# Tuning a minibinder against a Rhizobium DUF551 protein

The starting design is a helical minibinder of 79 residues, modelled with its first two helices lying against a DUF551 domain-containing protein from Rhizobium.

Target sequence: MELKWQTISDRSKVKDGRQIIIGAQDEAGFHYNVVFYHQPLEVWYGGPGIKVRDEDIERWAEIPAPE

Starting binder: SAELLRLIWRLQQISRKNPPAFELLLVAVDLYLERVEGDAKSARFKELKKEAERRAKKSYGKMSPEARKVFAEFMRALA

Backbone model:
């Protein structure tokens, strides 16, 4: 079992409050985060002080449930 | 690595009911990805493990015993 990385930008199916794993680029380099989408502000929230714009996500994956 | 992902899924379920456990979820995901996509023998991986333990300890009193137990299992499986 491994993460299924997706590079497509259409994430509408997962903008329902579920947590996903992302890889995103910023000035400090490439970083992984666990985030969920905040509909009113149209940003992904992670841990404290972590906000990721949808366009900055380079790849994403859902956390797989055990079979 | 299937064991690691199963424990990450468990931490996710716990974090939905116990928000402080979200910190452990973040830390576990970072370690997993560095292990499987990075160099598990590197100084960076060793530093991430130290930082992970430090972050977990900082939040220890605010999270459920279940979260701490699953995270401990994760750290053992990571080794």

On the binder's first helix, L5 rests against the target's N-terminus, W9 covers target I63, A65 and P66, and Q12 hydrogen-bonds to target Q19. On the second, F22, L25, L26 and V29 surround target V34, while L33 and E37 meet target W5 and Y32.

All structures and changes in binding here are computed predictions, not measurements. Each trial makes its replacements in the best design so far and is compared with it.

## K17P

Binder K17, in the first helix, has no lasting contact with the target. Might the K17P variant be expected to bind more poorly?

Yes, poorer binding is expected. Proline makes no contact either, but it lacks a backbone NH and may disturb the helix.

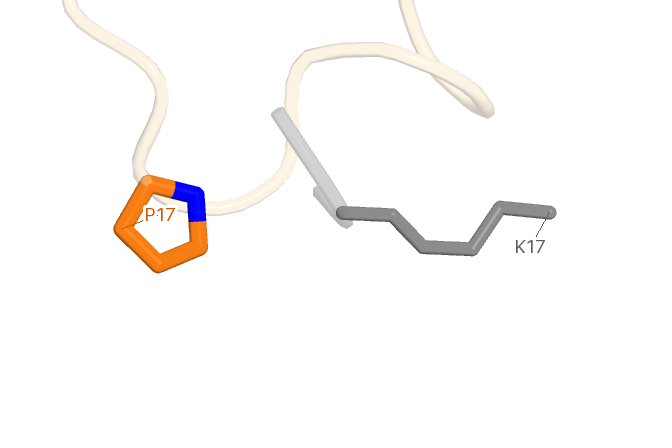
K17P, with the old binder laid onto the new pose and no target residue near enough to draw; close-ups show old side chains in gray, new ones in orange and target residues in blue. Only one of the repeated predictions is pictured each time, with dashes for its possible hydrogen bonds; a bond that most other predictions lack is treated as absent in the text.

## A2F

Binder A2 leans against target M1. After A2F, how well does this binder bind?

Probably less well than before. The ring finds only the same methionine, so the contacts leave the decline unexplained. The starting design stays.

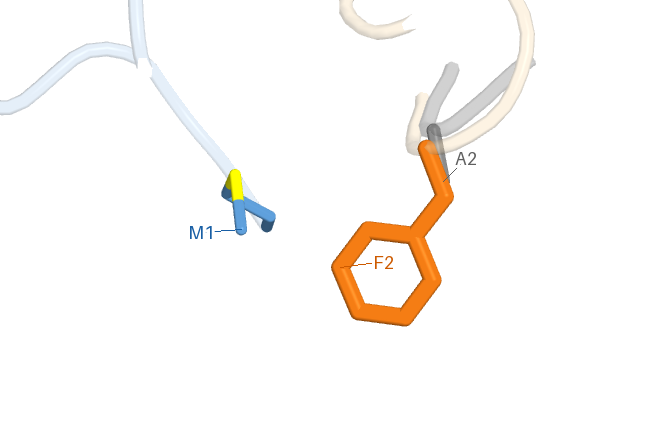
A2F beside target M1.

## L33I

Binder L33, in the second helix, sits against target W5 and Y32. How would L33I change the binder's engagement with the target?

It strengthens predicted engagement, and I33 is carried forward. Isoleucine keeps both aromatic partners. Elsewhere, binder L26 reaches target N33, while I8 leaves target I63, F22 leaves target Q19, and Q12 loses its bond to the Q19 backbone. Branching nearer the backbone may fit better here and slightly reseat the binder.

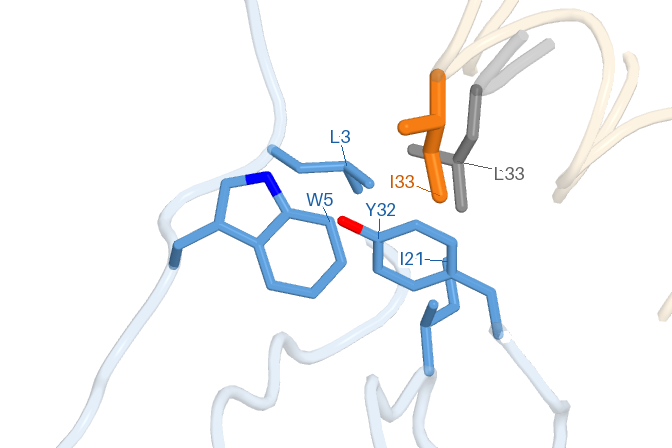
L33I among target L3, W5, I21 and Y32.

## I33Y

Binder I33 now lies against target W5 and Y32. Does I33Y leave the binder binding better or worse?

Far worse, by prediction, with no reliable placement on the target. A spot that accepts leucine and isoleucine is probably too cramped for tyrosine. I33 stays.

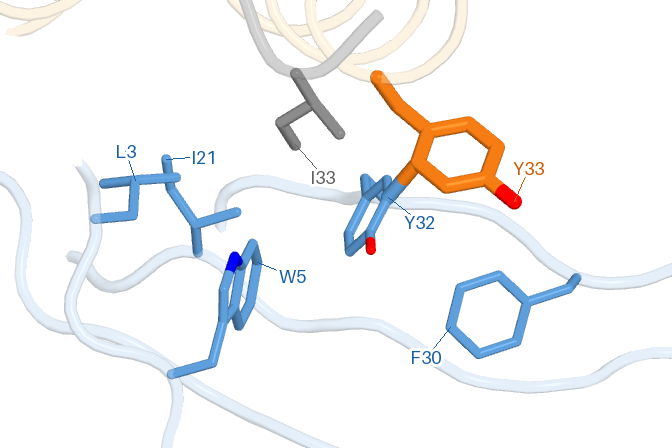
I33Y with target L3, W5, I21, F30 and Y32.

## R10E

Binder R10, in the first helix, has no regular partner on the target. Might R10E be expected to weaken binding?

No, predicted binding is similar. Glutamate also stays clear of the target, which probably explains why reversing the charge matters little. The replacement is not kept.

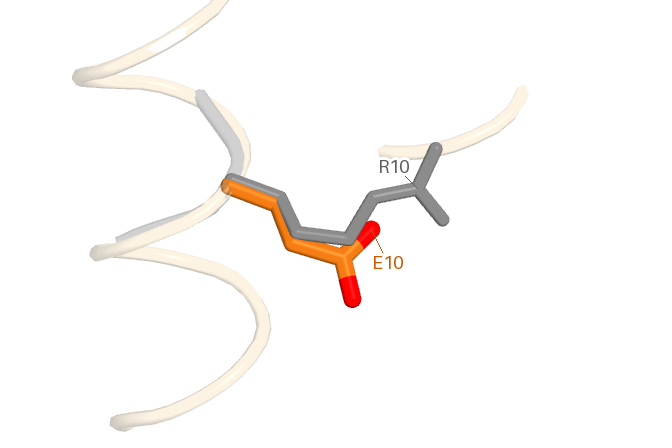
R10E, with no target residue close enough to draw.

## E37Y

Binder E37 hydrogen-bonds to target W5 and forms a salt bridge with target R59. After E37Y, how well does the binder bind?

Probably less well, so E37 stays. Tyrosine keeps a hydrogen bond to W5 but cannot make the salt bridge. The first helix gains contacts with target Q19, I63 and P64, while the second loses some with N33 and V34. Losing the charge pair is a likely cause of the decline.

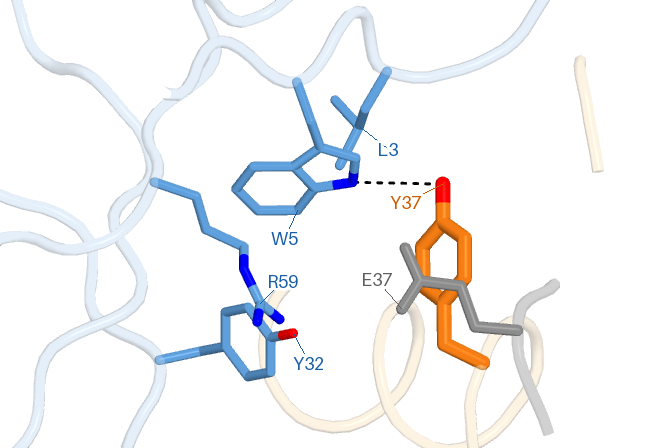
E37Y near target L3, W5, Y32 and R59.

## Q12N and D30N

Binder Q12 hydrogen-bonds to target Q19 and lies against it and I63, while binder D30 only grazes target Y32. How would Q12N and D30N together change engagement?

They strengthen it in the model, and both are carried forward. N12 keeps the Q19 bond and the I63 contact, and N30 bonds to the backbone of target Y32. Binder S15 and F22 also pick up target Q19, and W9 reaches target P64, though L26 leaves V34. Unlike aspartate, asparagine can donate a side-chain hydrogen bond, which may help at position 30, but neither replacement is tested alone.

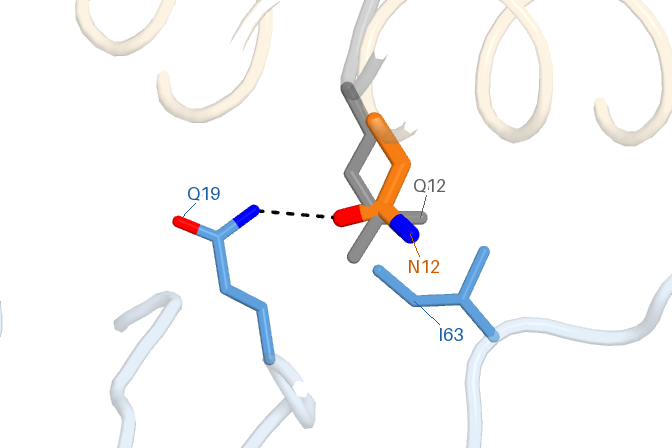
Q12N beside target Q19 and I63.

## I8F, F22S and V29W

Binder I8 brushes target I63, F22 covers target Q19, V34, G46 and G47, and V29 nestles against target I21 and V34. Do I8F, F22S and V29W leave binding better or worse?

Far worse in the prediction, which cannot settle on a pose, and none is kept. Tryptophan may overcrowd the valine's space while serine uncovers a surface, but the three effects cannot be separated.

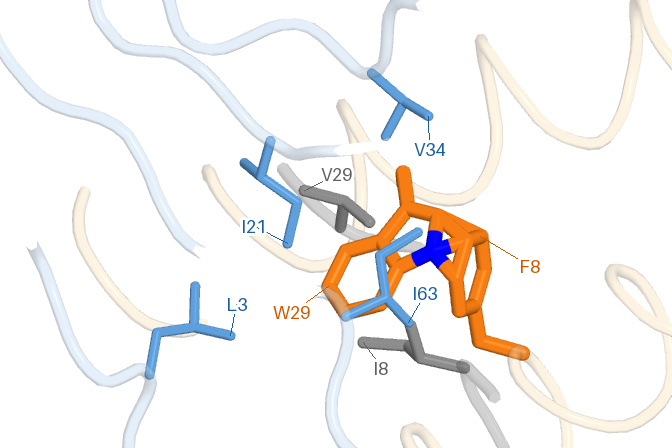
V29W and I8F with target L3, I21, V34 and I63.

## S15A, F22Y and E37M

Binder S15 hydrogen-bonds to target Q19, and F22 spans target Q19, V34, G46 and G47. Binder E37 now bonds to target W5 and Y32 and pairs with R59. Might S15A, F22Y and E37M be expected to bind more poorly together?

Yes, poorer binding is expected, and the set is dropped. Y22 adds hydrogen bonds to the backbone of target V34 and G46. However, A15 and N12 make no bond to target Q19, and M37 merely skims target Y32. The lost polar links plausibly outweigh the new ones.

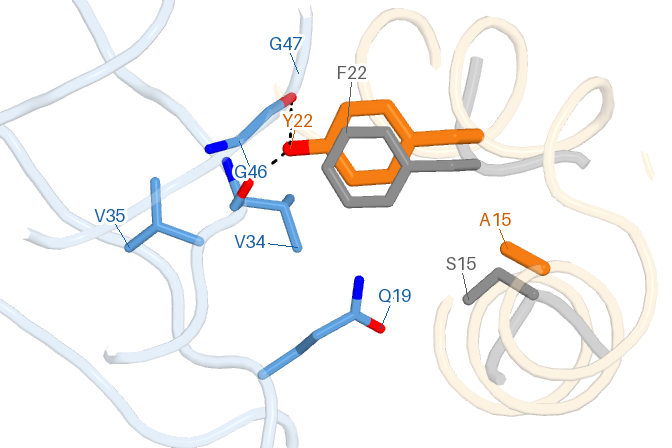
F22Y and S15A with target Q19, V34, V35, G46 and G47.

## L25V and I33G

Binder L25 touches target V34, and I33 by now contacts target L3 as well as W5 and Y32. After L25V and I33G, how well does the binder bind?

Probably far less well, with no dependable pose, so neither is kept. Both remove hydrophobic bulk from the interface, and glycine may also loosen the helix.

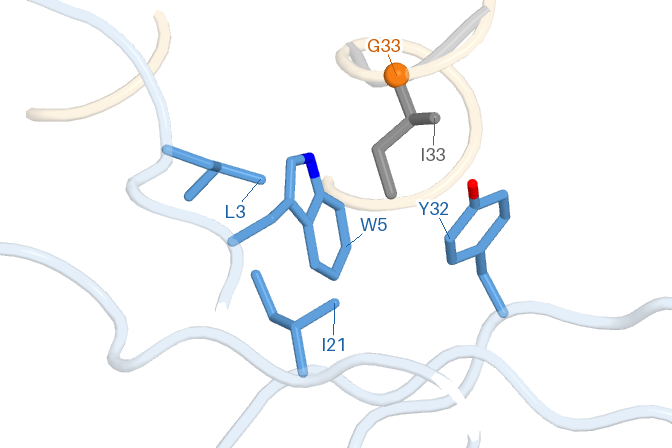
I33G laid onto the earlier design's pose, with target L3, W5, I21 and Y32.

## L5F, L25E and E37A

Binder L5 lies among target M1, E2, L3 and P64, L25 meets target V34, and E37 links to target W5, Y32 and R59. How would L5F, L25E and E37A change engagement?

They greatly weaken predicted engagement, leaving the pose uncertain, and are discarded. The enlarged side chain at 5, a charge beside a hydrophobic valine and the missing salt bridge could each contribute.

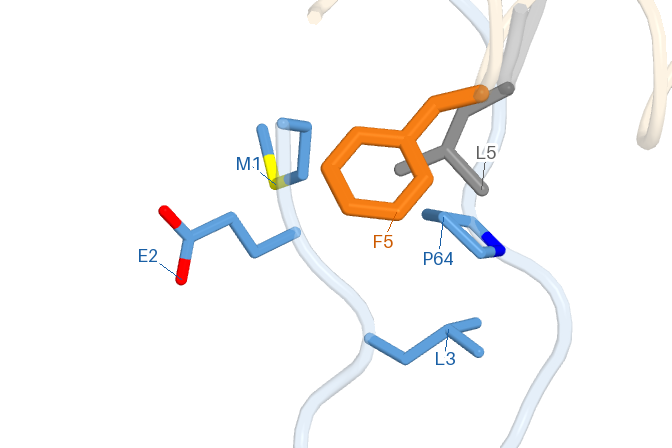
L5F with target M1, E2, L3 and P64.

## L5I, R16I and F22Q

Binder L5 contacts the target's first three residues and P64, R16 grazes target Q19, and F22 lies over target Q19, V34, G46 and G47. Do L5I, R16I and F22Q leave binding better or worse?

Neither: modelled binding looks about equal, and the set is not adopted. I5 retains its target partners except E2, and I16 has no stable contact. Q22 hydrogen-bonds to target Q19 and the V34 backbone, perhaps making up for the ring's lost packing.

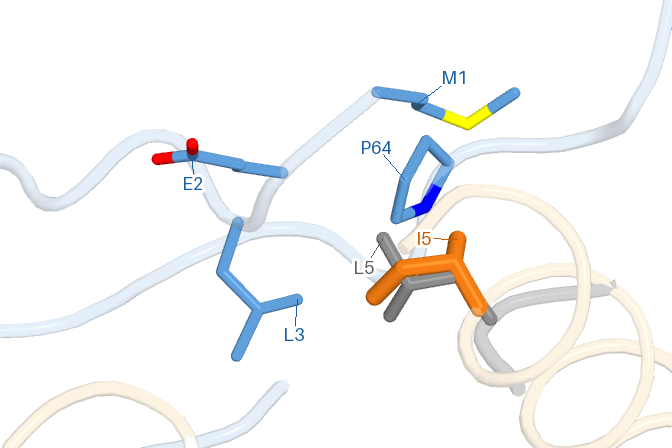
L5I with target M1, E2, L3 and P64.

## L26Q, K57R and M63L

Binder L26 rests on target N33, while binder K57, in the third helix, and M63, in a loop, make no sustained target contact. Might L26Q, K57R and M63L be expected to weaken binding?

No, this variant is predicted to bind better, and all three are carried forward. Q26 lies against target N33 and V34 and hydrogen-bonds to the backbone of V34 and G46. Its amide seems suited to this exposed strand backbone, which leucine cannot bond to. R57 and L63 remain off the interface, though their share of the gain is unknown.

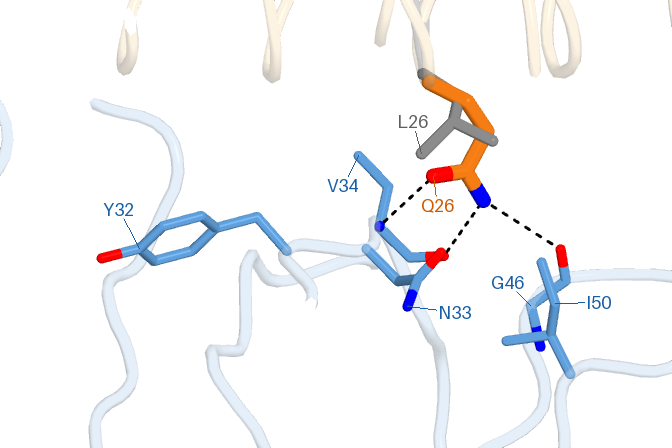
L26Q with target Y32, N33, V34, G46 and I50.

## Q26F, V29Y and I33F

Binder Q26 holds the backbone of target V34 and G46, V29 meets target I21 and V34, and I33 meets target L3, W5 and Y32. After Q26F, V29Y and I33F, how well does the binder bind?

Probably far less well, and no trustworthy pose emerges. Three rings may crowd this face of the helix, and phenylalanine cannot make glutamine's hydrogen bonds. None is kept.

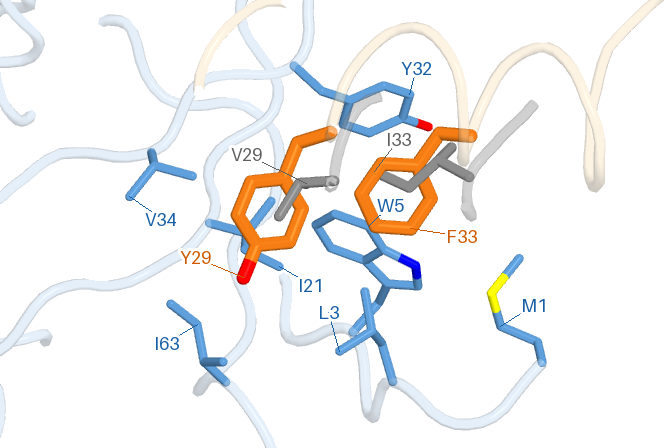
I33F and V29Y with target residues including L3, W5, I21, Y32 and V34.

## E23M

Binder E23, in the second helix, just brushes target P48. How would E23M change engagement?

It leaves predicted engagement about unchanged. Methionine finds no steady partner, suggesting this position is peripheral, and E23 stays.

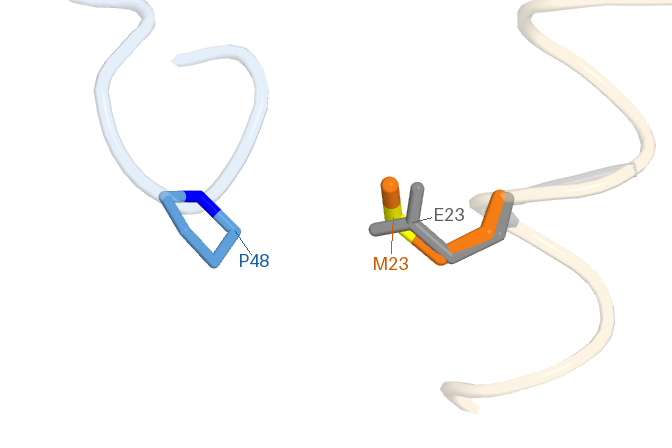
E23M near target P48.

## V29R and Y32L

Binder V29 sits against target I21 and V34, and the binder's own Y32 touches target L3. Do V29R and Y32L leave binding better or worse?

Far worse, according to the model, which gives no convincing pose, so both are dropped. A long, charged arginine probably fits poorly against hydrophobic residues, although losing the tyrosine may matter too.

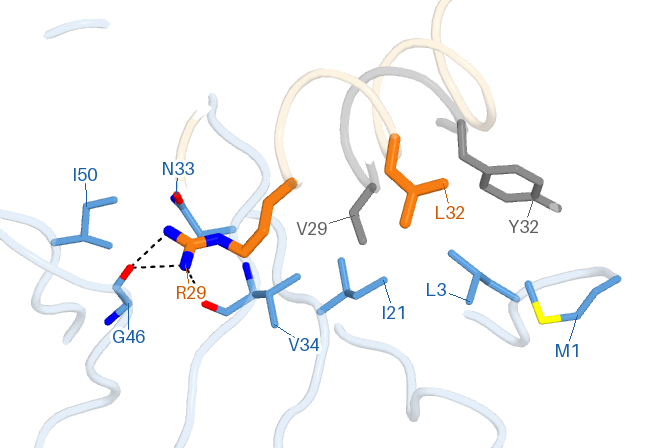
V29R and Y32L with target residues including L3, I21, N33 and V34.

## The final design

The best design overall carries Q12N, L26Q, D30N, L33I, K57R and M63L. It is predicted to bind far better than the start, with a confidently modelled interface.

Final binder: SAELLRLIWRLNQISRKNPPAFELLQVAVNLYIERVEGDAKSARFKELKKEAERRARKSYGKLSPEARKVFAEFMRALA

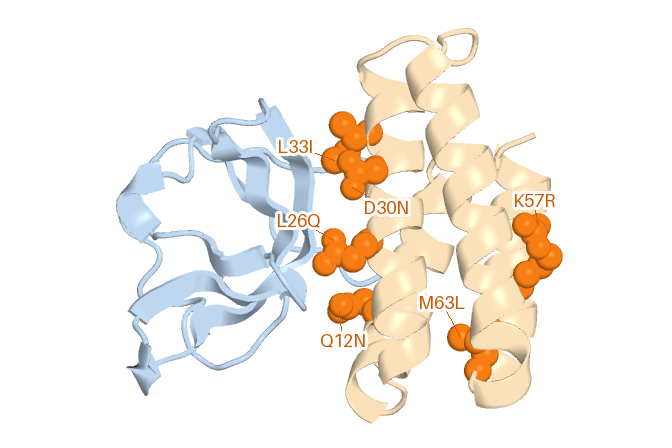
The final complex, with the target in pale blue, the binder in pale orange and side chains that differ from the start as orange spheres.

## What this target wants from a binder

The predictions favor modest hydrophobic side chains along the second helix: L25 and V29 against target V34, and I33 against target L3, W5 and Y32. Isoleucine is preferred to leucine at 33, and tyrosine there is strongly disfavored. Large rings or charge at 29, charge at 25 and glycine at 33 also look risky, though each appears only in combinations.

Around that core, the favored designs place polar groups. Binder Q26 and N30 offer amides to the target's backbone, N12 and S15 bond to target Q19, and E37 supplies an acid for target R59. Every variant lacking that acid is predicted to bind worse.

Binder L5, W9 and Y32 cover the target's ends and F22 lies over target V34 and G46, although isoleucine at 5 and glutamine at 22 appear tolerable in combination. The predictions offer little reward for the changes tried at outlying positions 10 and 23, and argue against phenylalanine at 2 or proline at 17.